Minibinder design against troponin C

Target, troponin C from Lophotrochozoa: MPVVISEKQFNDAHQAFKLHDKKDEGAVSNKELTNLFKSLALHVSDDKLQQWVDEMDEDATGVIRWEKFKILFERKVQEDEDERELRSAFRVLDKNNQGVIDVEDLRWILKSLGDDLNDDEIQDMINETDTDGSGTVDYEEFSALMLG

Starting binder, 76 residues: MKFFPKFARYVLKELRKPDDIDEMKKVLKKNEKKFIKWAIKKYGIKNSKSIRKLKLKVKFILRIAFVVVLDEKKNQ

A model of the two together, with the target as the first chain:
């Protein structure tokens, strides 16, 4: 589902931003961003945070202003929701709670909801998900397919 | 597509509205066609092999969404 970020969530994020704006200049140092996200109970890996800093601080000023941080906050909230939905979908498909999806269940899903896919097309999709031919799809393989 | 597609999020919402499985199937099929057409235009996809792969991926994602929503309704 599309994430609706409430006015309260934005206000809380803005207050956290202000608390990490140590010099009261409307900007948070890149060094403080990990702590800022953590104060909002959001975990961003060092690699992803560096990627976001490189994207948002093009002039290498060493700081991020609220307008740019707001974009990163919205992005992180959406990413976390997408991950929760993807794990929920995986749990639904993992019928016996085995930690894997049975390829035959995927085949059944593709066949049962229409006659517009032939057996070769269904097999092609199965082969892209079950890359090692194990007959099962783990979360990593499922996630890679669903996210592109 | 790096992220769970925005269209899939829209379709999950639409699949939750009807209570009848036959109406849910109509919503699924309508949105499969709609998103495939949109994506071809949006990304300028012209190669028939790439169009085929797009169709398969869209149908896979949306049919998984269908099963998820159906499971939600059964557990209420």
């Amino acid at each position: 589902m599309p994430v609706v970020i409430s006015e309260k969530q934005f206000n809380d994020a803005h207050q956290a931003f202000k608390l990490h704006d140590k010099k009261d200049e409307g900007a948070v140092s890149n060094k403080e961003l990990t702590n800022l996200f953590k104060s909002l109970a959001l975990h961003v890996s060092d690699d992803k945070l560096q990627q976001w800093v490189d994207e948002m601080d093009e002039d290498a000023t060493g700081v991020i202003r609220w307008e740019k941080f707001k974009i990163l906050f919205e992005r992180k909230v959406q990413e976390d929701e997408d991950e929760r939905e993807l794990r929920s979908a995986f749990r639904v498909l993992d019928k016996n709670n085995q930690g894997v999806i049975d390829v035959e269940d995927l085949r059944w899903i593709l066949k049962s909801l229409g006659d517009d896919l032939n057996d070769d097309e269904i097999q092609d999709m199965i082969n892209e998900t079950d890359t090692d031919g194990s007959g099962t799809v783990d979360y990593e393989e499922f996630s890679a397919l669903m996210l592109g | 597509m790096k992220f769970f597609p925005k269209f899939a999020r829209y379709v999950l919402k639409e699949l939750r509205k009807p209570d009848d499985i036959d109406e849910m199937k109509k919503v699924l099929k309508k949105n499969e066609k709609k998103f495939i057409k949109w994506a071809i235009k949006k990304y300028g996809i012209k190669n028939s092999k790439s169009i085929r792969k797009l169709k398969l991926k869209v149908k896979f994602i949306l049919r998984i969404a269908f099963v998820v929503v159906l499971d939600e309704k059964k557990n209420q």

All structures and outcomes described here were predicted by computation, not measured.

1. With P5M and R9Y, both in helix 1, the binder was predicted to bind more tightly than the starting design. P5 had made no consistent contact, whereas M5 lay against target D82, L86 and L147. Y9 traded the arginine's salt bridge to target D82 for a hydrogen bond, stayed against target M1 and P2, and reached E85. The added packing probably outweighed the lost charge pairing, though neither substitution was isolated. This mutant became the reference, the design to build on and compare against.

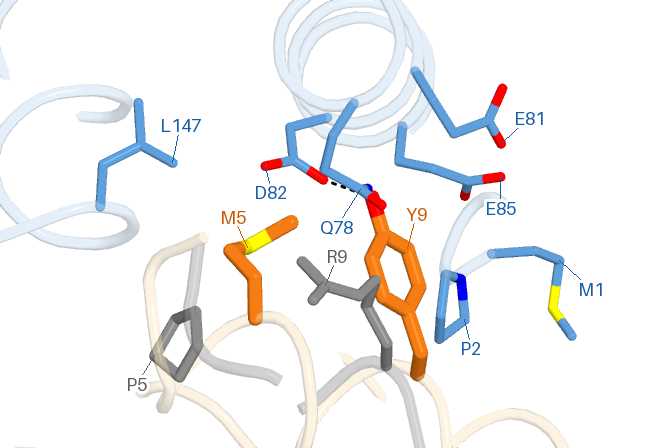
R9Y and P5M near target M1, P2, D82, E85 and L147, with old side chains in gray, new ones in orange and target residues in blue. These views use one predicted model apiece and draw its polar contacts as dashes; the text follows the consensus of the predictions, so the two can differ.

2. The outcome of M5F and K59M was a predicted loss of binding. F5 kept target D82 and L86 but no longer reached L147. In helix 3, M59 still touched target L117 but, being uncharged, could not keep the lysine's salt bridge to target D116. Either loss could have accounted for the result.

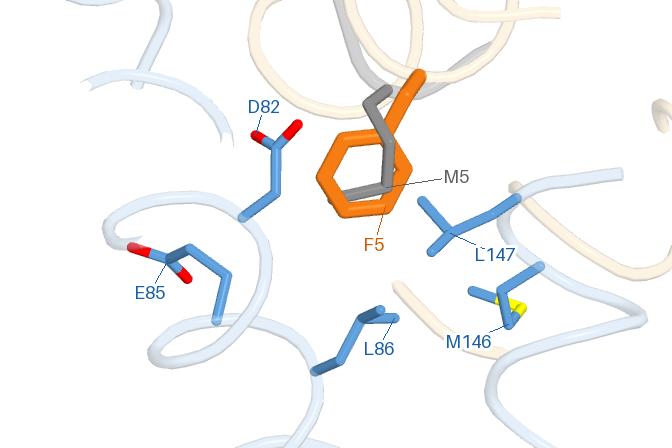
M5F beside target D82, L86 and L147.

3. The mutant carrying K2Y and Y9L was judged strongly detrimental to predicted binding. L9 remained against target D82 and E85 but lost the hydrogen bond to D82 and the contacts with target M1 and P2, which suggested a need for tyrosine's reach and hydroxyl. A backbone hydrogen bond from Y2 to target L147 did not compensate, nor did new salt bridges from binder K6 and R16.

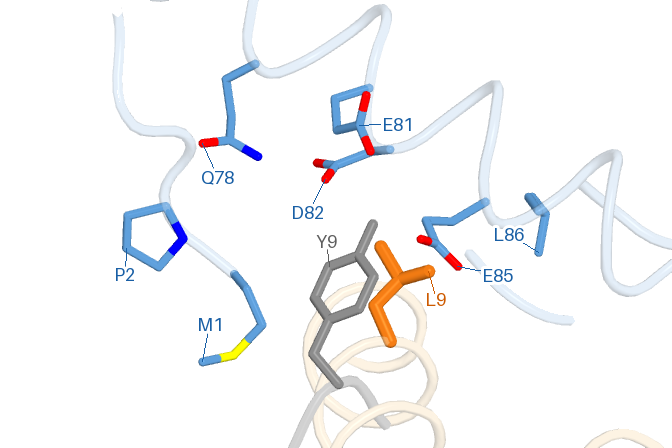
Y9L among target M1, P2, D82 and E85.

4. The complex with the R52W and F60E mutant was predicted to be far weaker than the reference complex. The binder could not be placed reliably, so only the old contacts offered clues. In helix 3, R52 had formed a salt bridge with target D124, and F60 had sat among target L106, L110, M125, L145 and M146. Burying a carboxylate in that nonpolar pocket would be costly, although R52W may also have contributed.

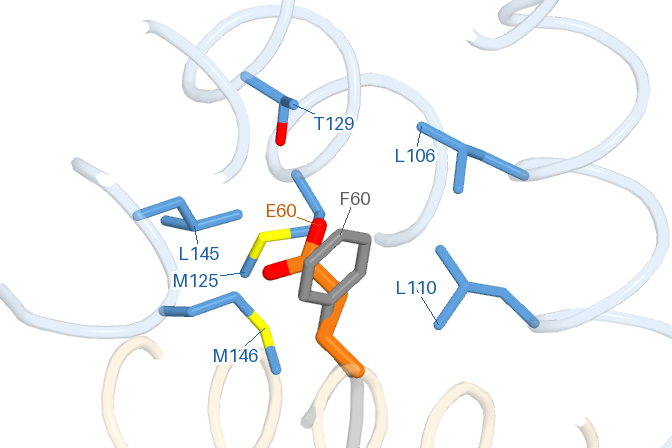
F60E, superimposed on the reference pose, among target L106, L110, M125, L145 and M146.

5. With Y9M and K59E, the binder was expected to hold the target less tightly. M9 retained only target E85, giving up the tyrosine's contacts with M1, P2 and D82. E59 lay against target L117 and M125, but the charge reversal removed the salt bridge to D116. Both positions had thus again lost a polar interaction with an acidic target residue.

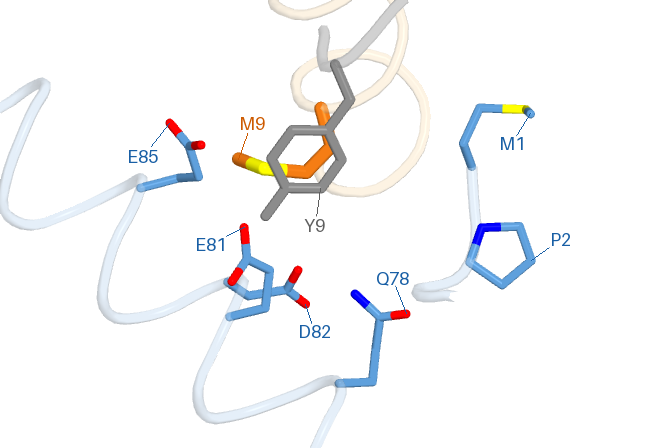
Y9M near target M1, P2, D82 and E85.

6. L56H and F60H produced no real change in predicted binding. H56 shifted from the leucine's contact with target E121 to M125 and E128, forming a hydrogen bond with the latter. H60 kept most of the phenylalanine's pocket, lost target M146 and hydrogen-bonded to the backbone of M125. The pocket seemed to accept a somewhat polar ring that found a partner, though opposing effects of the substitutions could have cancelled. The reference was kept.

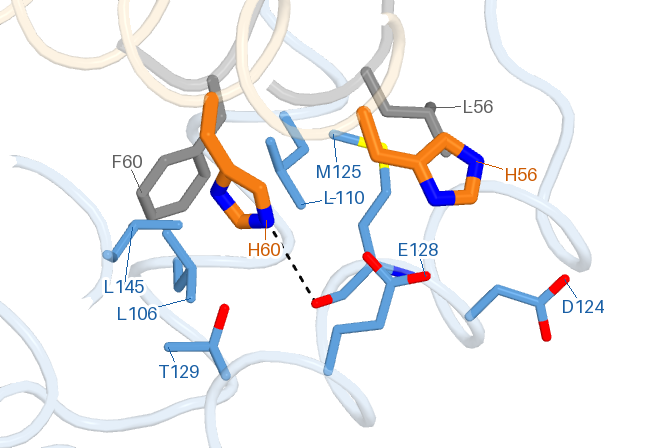
F60H and L56H near target L106, L110, M125, E128 and L145.

7. For K2D, I61G and V67A together, the predicted verdict was strongly detrimental. D2 lost the lysine's faint contact with target L147. G61 only grazed target M146, against which the isoleucine had rested, while A67 still met target I109 with a smaller side chain. Removing nonpolar bulk from helix 3 probably loosened the fit, and glycine may also have destabilized the helix.

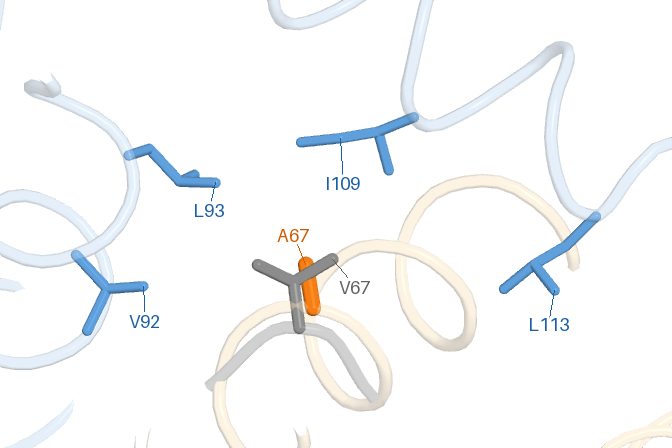
V67A near target V92, L93, I109 and L113.

8. The M5L and L28D mutant formed a much weaker modelled complex than the reference. L5 touched the same target residues as the methionine, D82, L86 and L147. In helix 2, D28 lost the leucine's hold on target L113, a nonpolar loop residue and a poor partner for a carboxylate. That was the more visible defect, but a poorer fit of the branched leucine at position 5 could not be excluded.

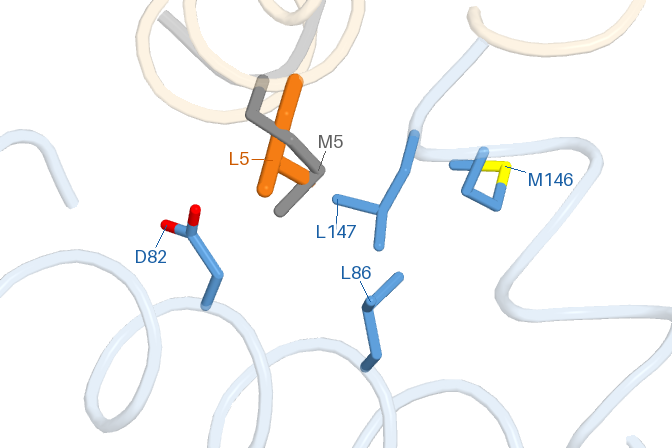
M5L beside target D82, L86, M146 and L147.

9. With L12E, K57S and I64V, the binder appeared in the prediction to bind about as tightly as the reference. V64 preserved the isoleucine's contacts with target L93, F142 and M146. E12 brought a like charge near target E85, where the leucine had made no lasting contact, and S57 lost the lysine's hydrogen bonds to the backbone of target L145 and G148. New packing by binder F4, L56 and F60 may have offset these costs. The substitutions were not retained.

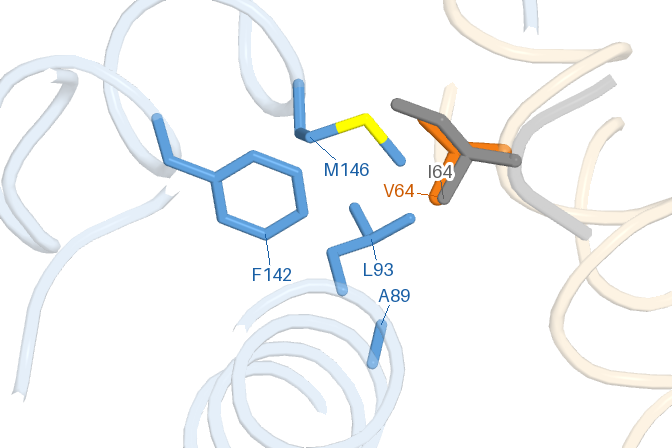
I64V among target A89, L93, F142 and M146.

10. The outcome of K2N, P18T and R52Y was a gain in predicted binding. N2 settled against target L147 and hydrogen-bonded to its backbone, where the lysine had only brushed it. Y52 replaced the salt bridge to target D124 with a hydrogen bond and laid its ring against E121 and D124, much as Y9 had done at its own acidic patch. Loop position 18 made no consistent contact before or after. Positions 2 and 52 were therefore the likelier contributors, and all three substitutions entered the new reference.

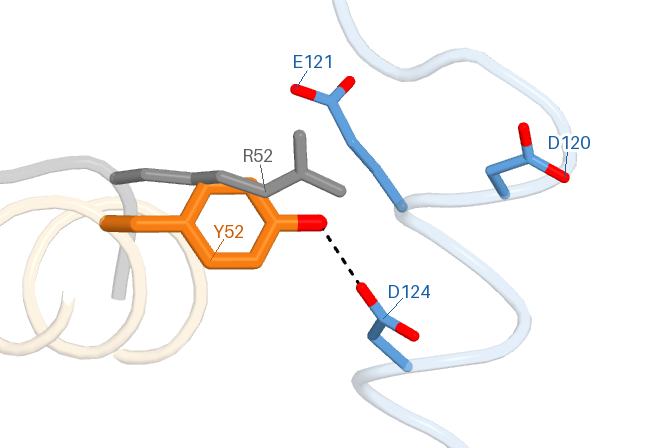
R52Y beside target D120, E121 and D124.

11. The combination of M1F, M5F and D71E proved strongly detrimental in the prediction. Binder M1 had rested against target P2 and Q78, whereas F1 only skimmed L147. F5 kept the methionine's partners, but binder Y9 lost target P2 and D82, including its hydrogen bond. The new rings may have disturbed the seating of helix 1. E71 stayed against target V92 and added a salt bridge to K95, which did not rescue the mutant.

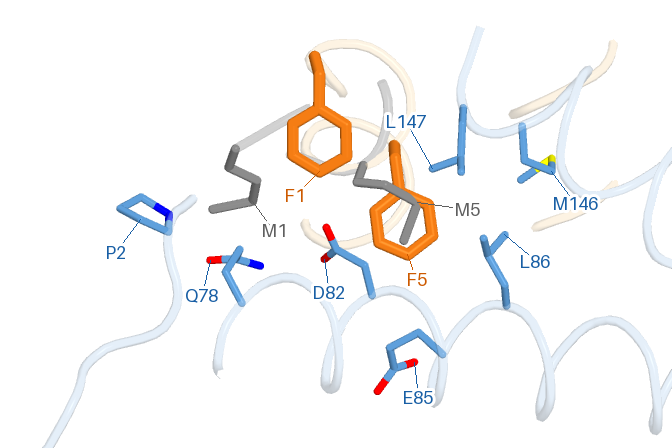
M5F and M1F near target P2, Q78, D82, L86 and L147.

12. The complex with the M5Y and K59H mutant was computed to be far weaker than the reference complex. Y5 kept the methionine's contacts and added a hydrogen bond to target E85, but binder Y9 again came away from target D82. H59 touched target L117 without forming the salt bridge to D116. A ring at position 5 seemed able to gain locally at a neighbor's expense, though the lost charge at 59 may have mattered as much.

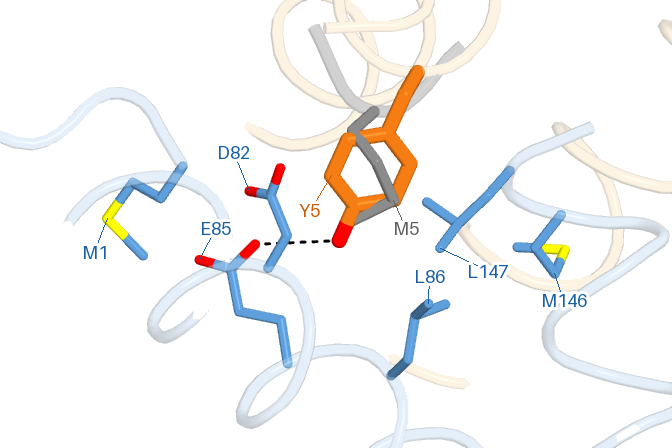
M5Y near target D82, E85, L86 and L147.

13. With K57Q and R63A, predicted binding was about as tight as before. Q57 preserved the hydrogen bond to the backbone of target L145. A63 kept only target L113, losing the arginine's salt bridge to D116, its backbone hydrogen bond to L110 and its packing with L110 and L117. Binder I64 regained target F142 and M146, but the contacts did not fully explain why so large a deletion was tolerated. The reference stood.

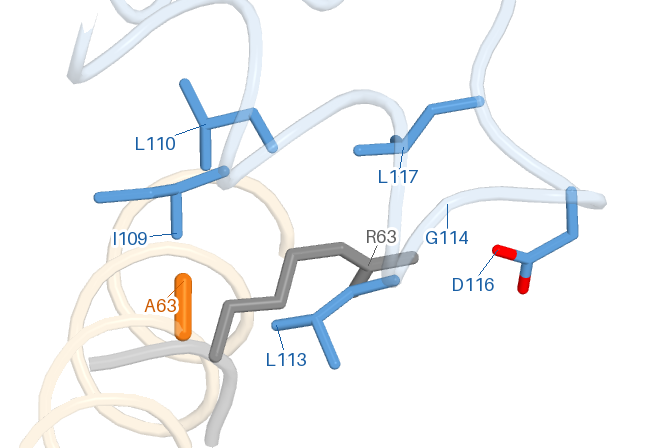
R63A near target L110, L113, D116 and L117.

14. R16H, L28I and K53R led to a predicted loss of binding. H16 lost the arginine's marginal contact with target M1, and R53, like the lysine, hardly reached target E128. I28 actually made firmer contact with target L113 than the leucine had in this reference. These small changes did not account for the outcome.

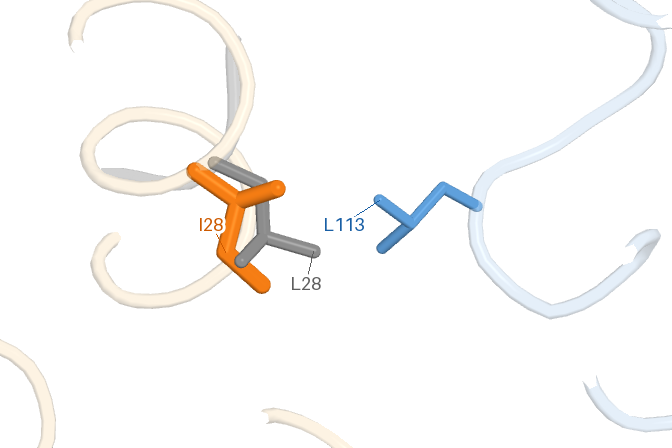
L28I beside target L113.

15. The verdict on A8Y and I64V was beneficial for predicted binding. In helix 1, Y8 reached target M146, with which the alanine had made no steady contact. V64 touched target L93, F142 and M146, whereas the isoleucine in this reference had engaged only L93. Since I64V had been part of a neutral mutant earlier, the new ring was a plausible source of the gain, perhaps aided by the smaller valine beside the same methionine. Both were carried into the new reference.

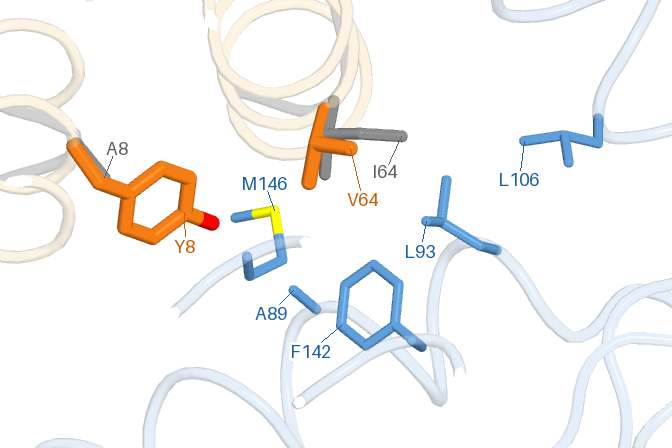
I64V and A8Y near target L93, F142 and M146.

16. The L12F and V64A mutant was predicted to bind less tightly than the reference. F12 found no stable partner, where the leucine had just reached target E85. A64 lost the valine's packing with target F142 and M146 and only grazed L93 and I109. Alanine was probably too small for a nonpolar site that had accommodated both valine and isoleucine.

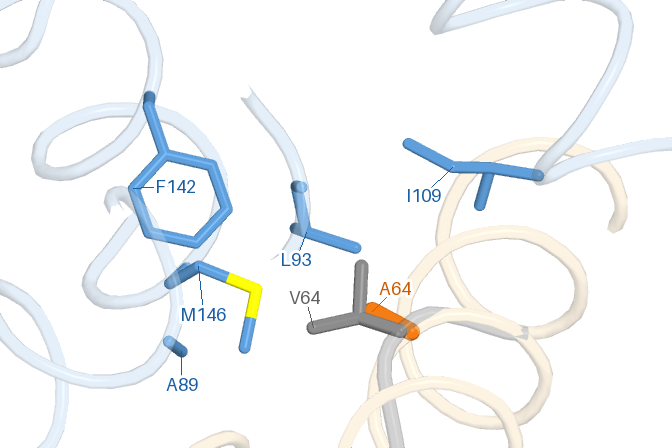
V64A among target L93, I109, F142 and M146.

17. With Y8E, K53E and L56H, the modelled binder held the target less tightly. E8 gave up the tyrosine's contact with target M146 and put a negative charge near E85. E53 remained at the fringe of target E128, now with a like charge. H56 kept target M125 but lost E121 and lacked its earlier hydrogen bond to E128, while binder Y52 lost its packing with E121 and D124. Lost ring contacts and added acid near an acidic surface were both plausible causes.

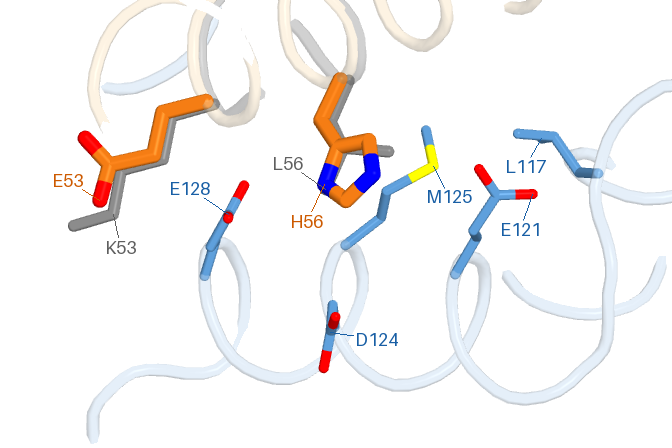
L56H and K53E near target E121, D124, M125 and E128.

18. The outcome of M5N, Y52W and R63Y was a large loss of predicted binding. N5 hydrogen-bonded to target D82 but abandoned the methionine's nonpolar contacts with L86 and L147. W52 lay against target D124, M125 and E128 without the tyrosine's hydrogen bond. Y63 left the arginine's partners around target D116 for L93, L106 and I109. Because R63A had been tolerated, any harm at 63 more likely came from the intruding ring than from the missing salt bridge.

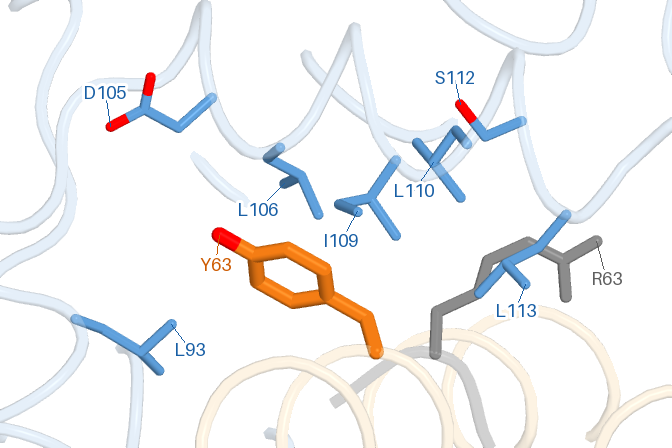
R63Y among target L93, L106, I109, L110 and L113.

The best design was mutant 15, which carried K2N, P5M, A8Y, R9Y, P18T, R52Y and I64V. It was predicted to bind far better than the starting design, with a confidently modelled interface.

Final binder: MNFFMKFYYYVLKELRKTDDIDEMKKVLKKNEKKFIKWAIKKYGIKNSKSIYKLKLKVKFILRVAFVVVLDEKKNQ

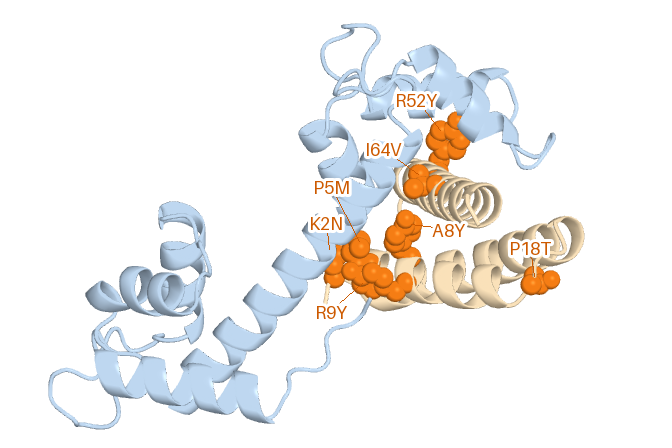
The whole final complex, with the target in pale blue, the binder in pale orange and the side chains that differ from the start as orange spheres.

Every mutant combined substitutions, so preferences at single positions remained inferences. The predictions favored a nonpolar face on binder helix 3: an uncharged ring at 60 among target L106, M125, F142 and L145, valine or isoleucine at 64 against target L93, F142 and M146, and I61 and V67 kept at full size. At the edges of this face they favored lysine at 59, paired with target D116, and tyrosine at 52, hydrogen-bonded to target D124. Leucine remained the choice at 28, beside target L113. Positions 57 and 63 tolerated smaller side chains despite their polar contacts.

At the binder's N-terminal end, the predictions favored flexible, nonpolar methionine at 5 against target L86 and L147, tyrosine at 8 against target M146, and tyrosine at 9 to combine packing with a hydrogen bond to target D82. Asparagine at 2 suited the backbone of target L147.

The changes to avoid were those found in mutants with weaker predicted binding: acidic residues at 8, 28, 59 or 60, glycine or alanine in place of the nonpolar residues at 61, 64 and 67, aromatic rings at 5 or 63, tryptophan at 52, and any loss of Y9 or K59. Overall, the predictions favored well-filled nonpolar pockets with tyrosines along their acidic rims, and an extra hydrogen bond or salt bridge was no assurance of a gain.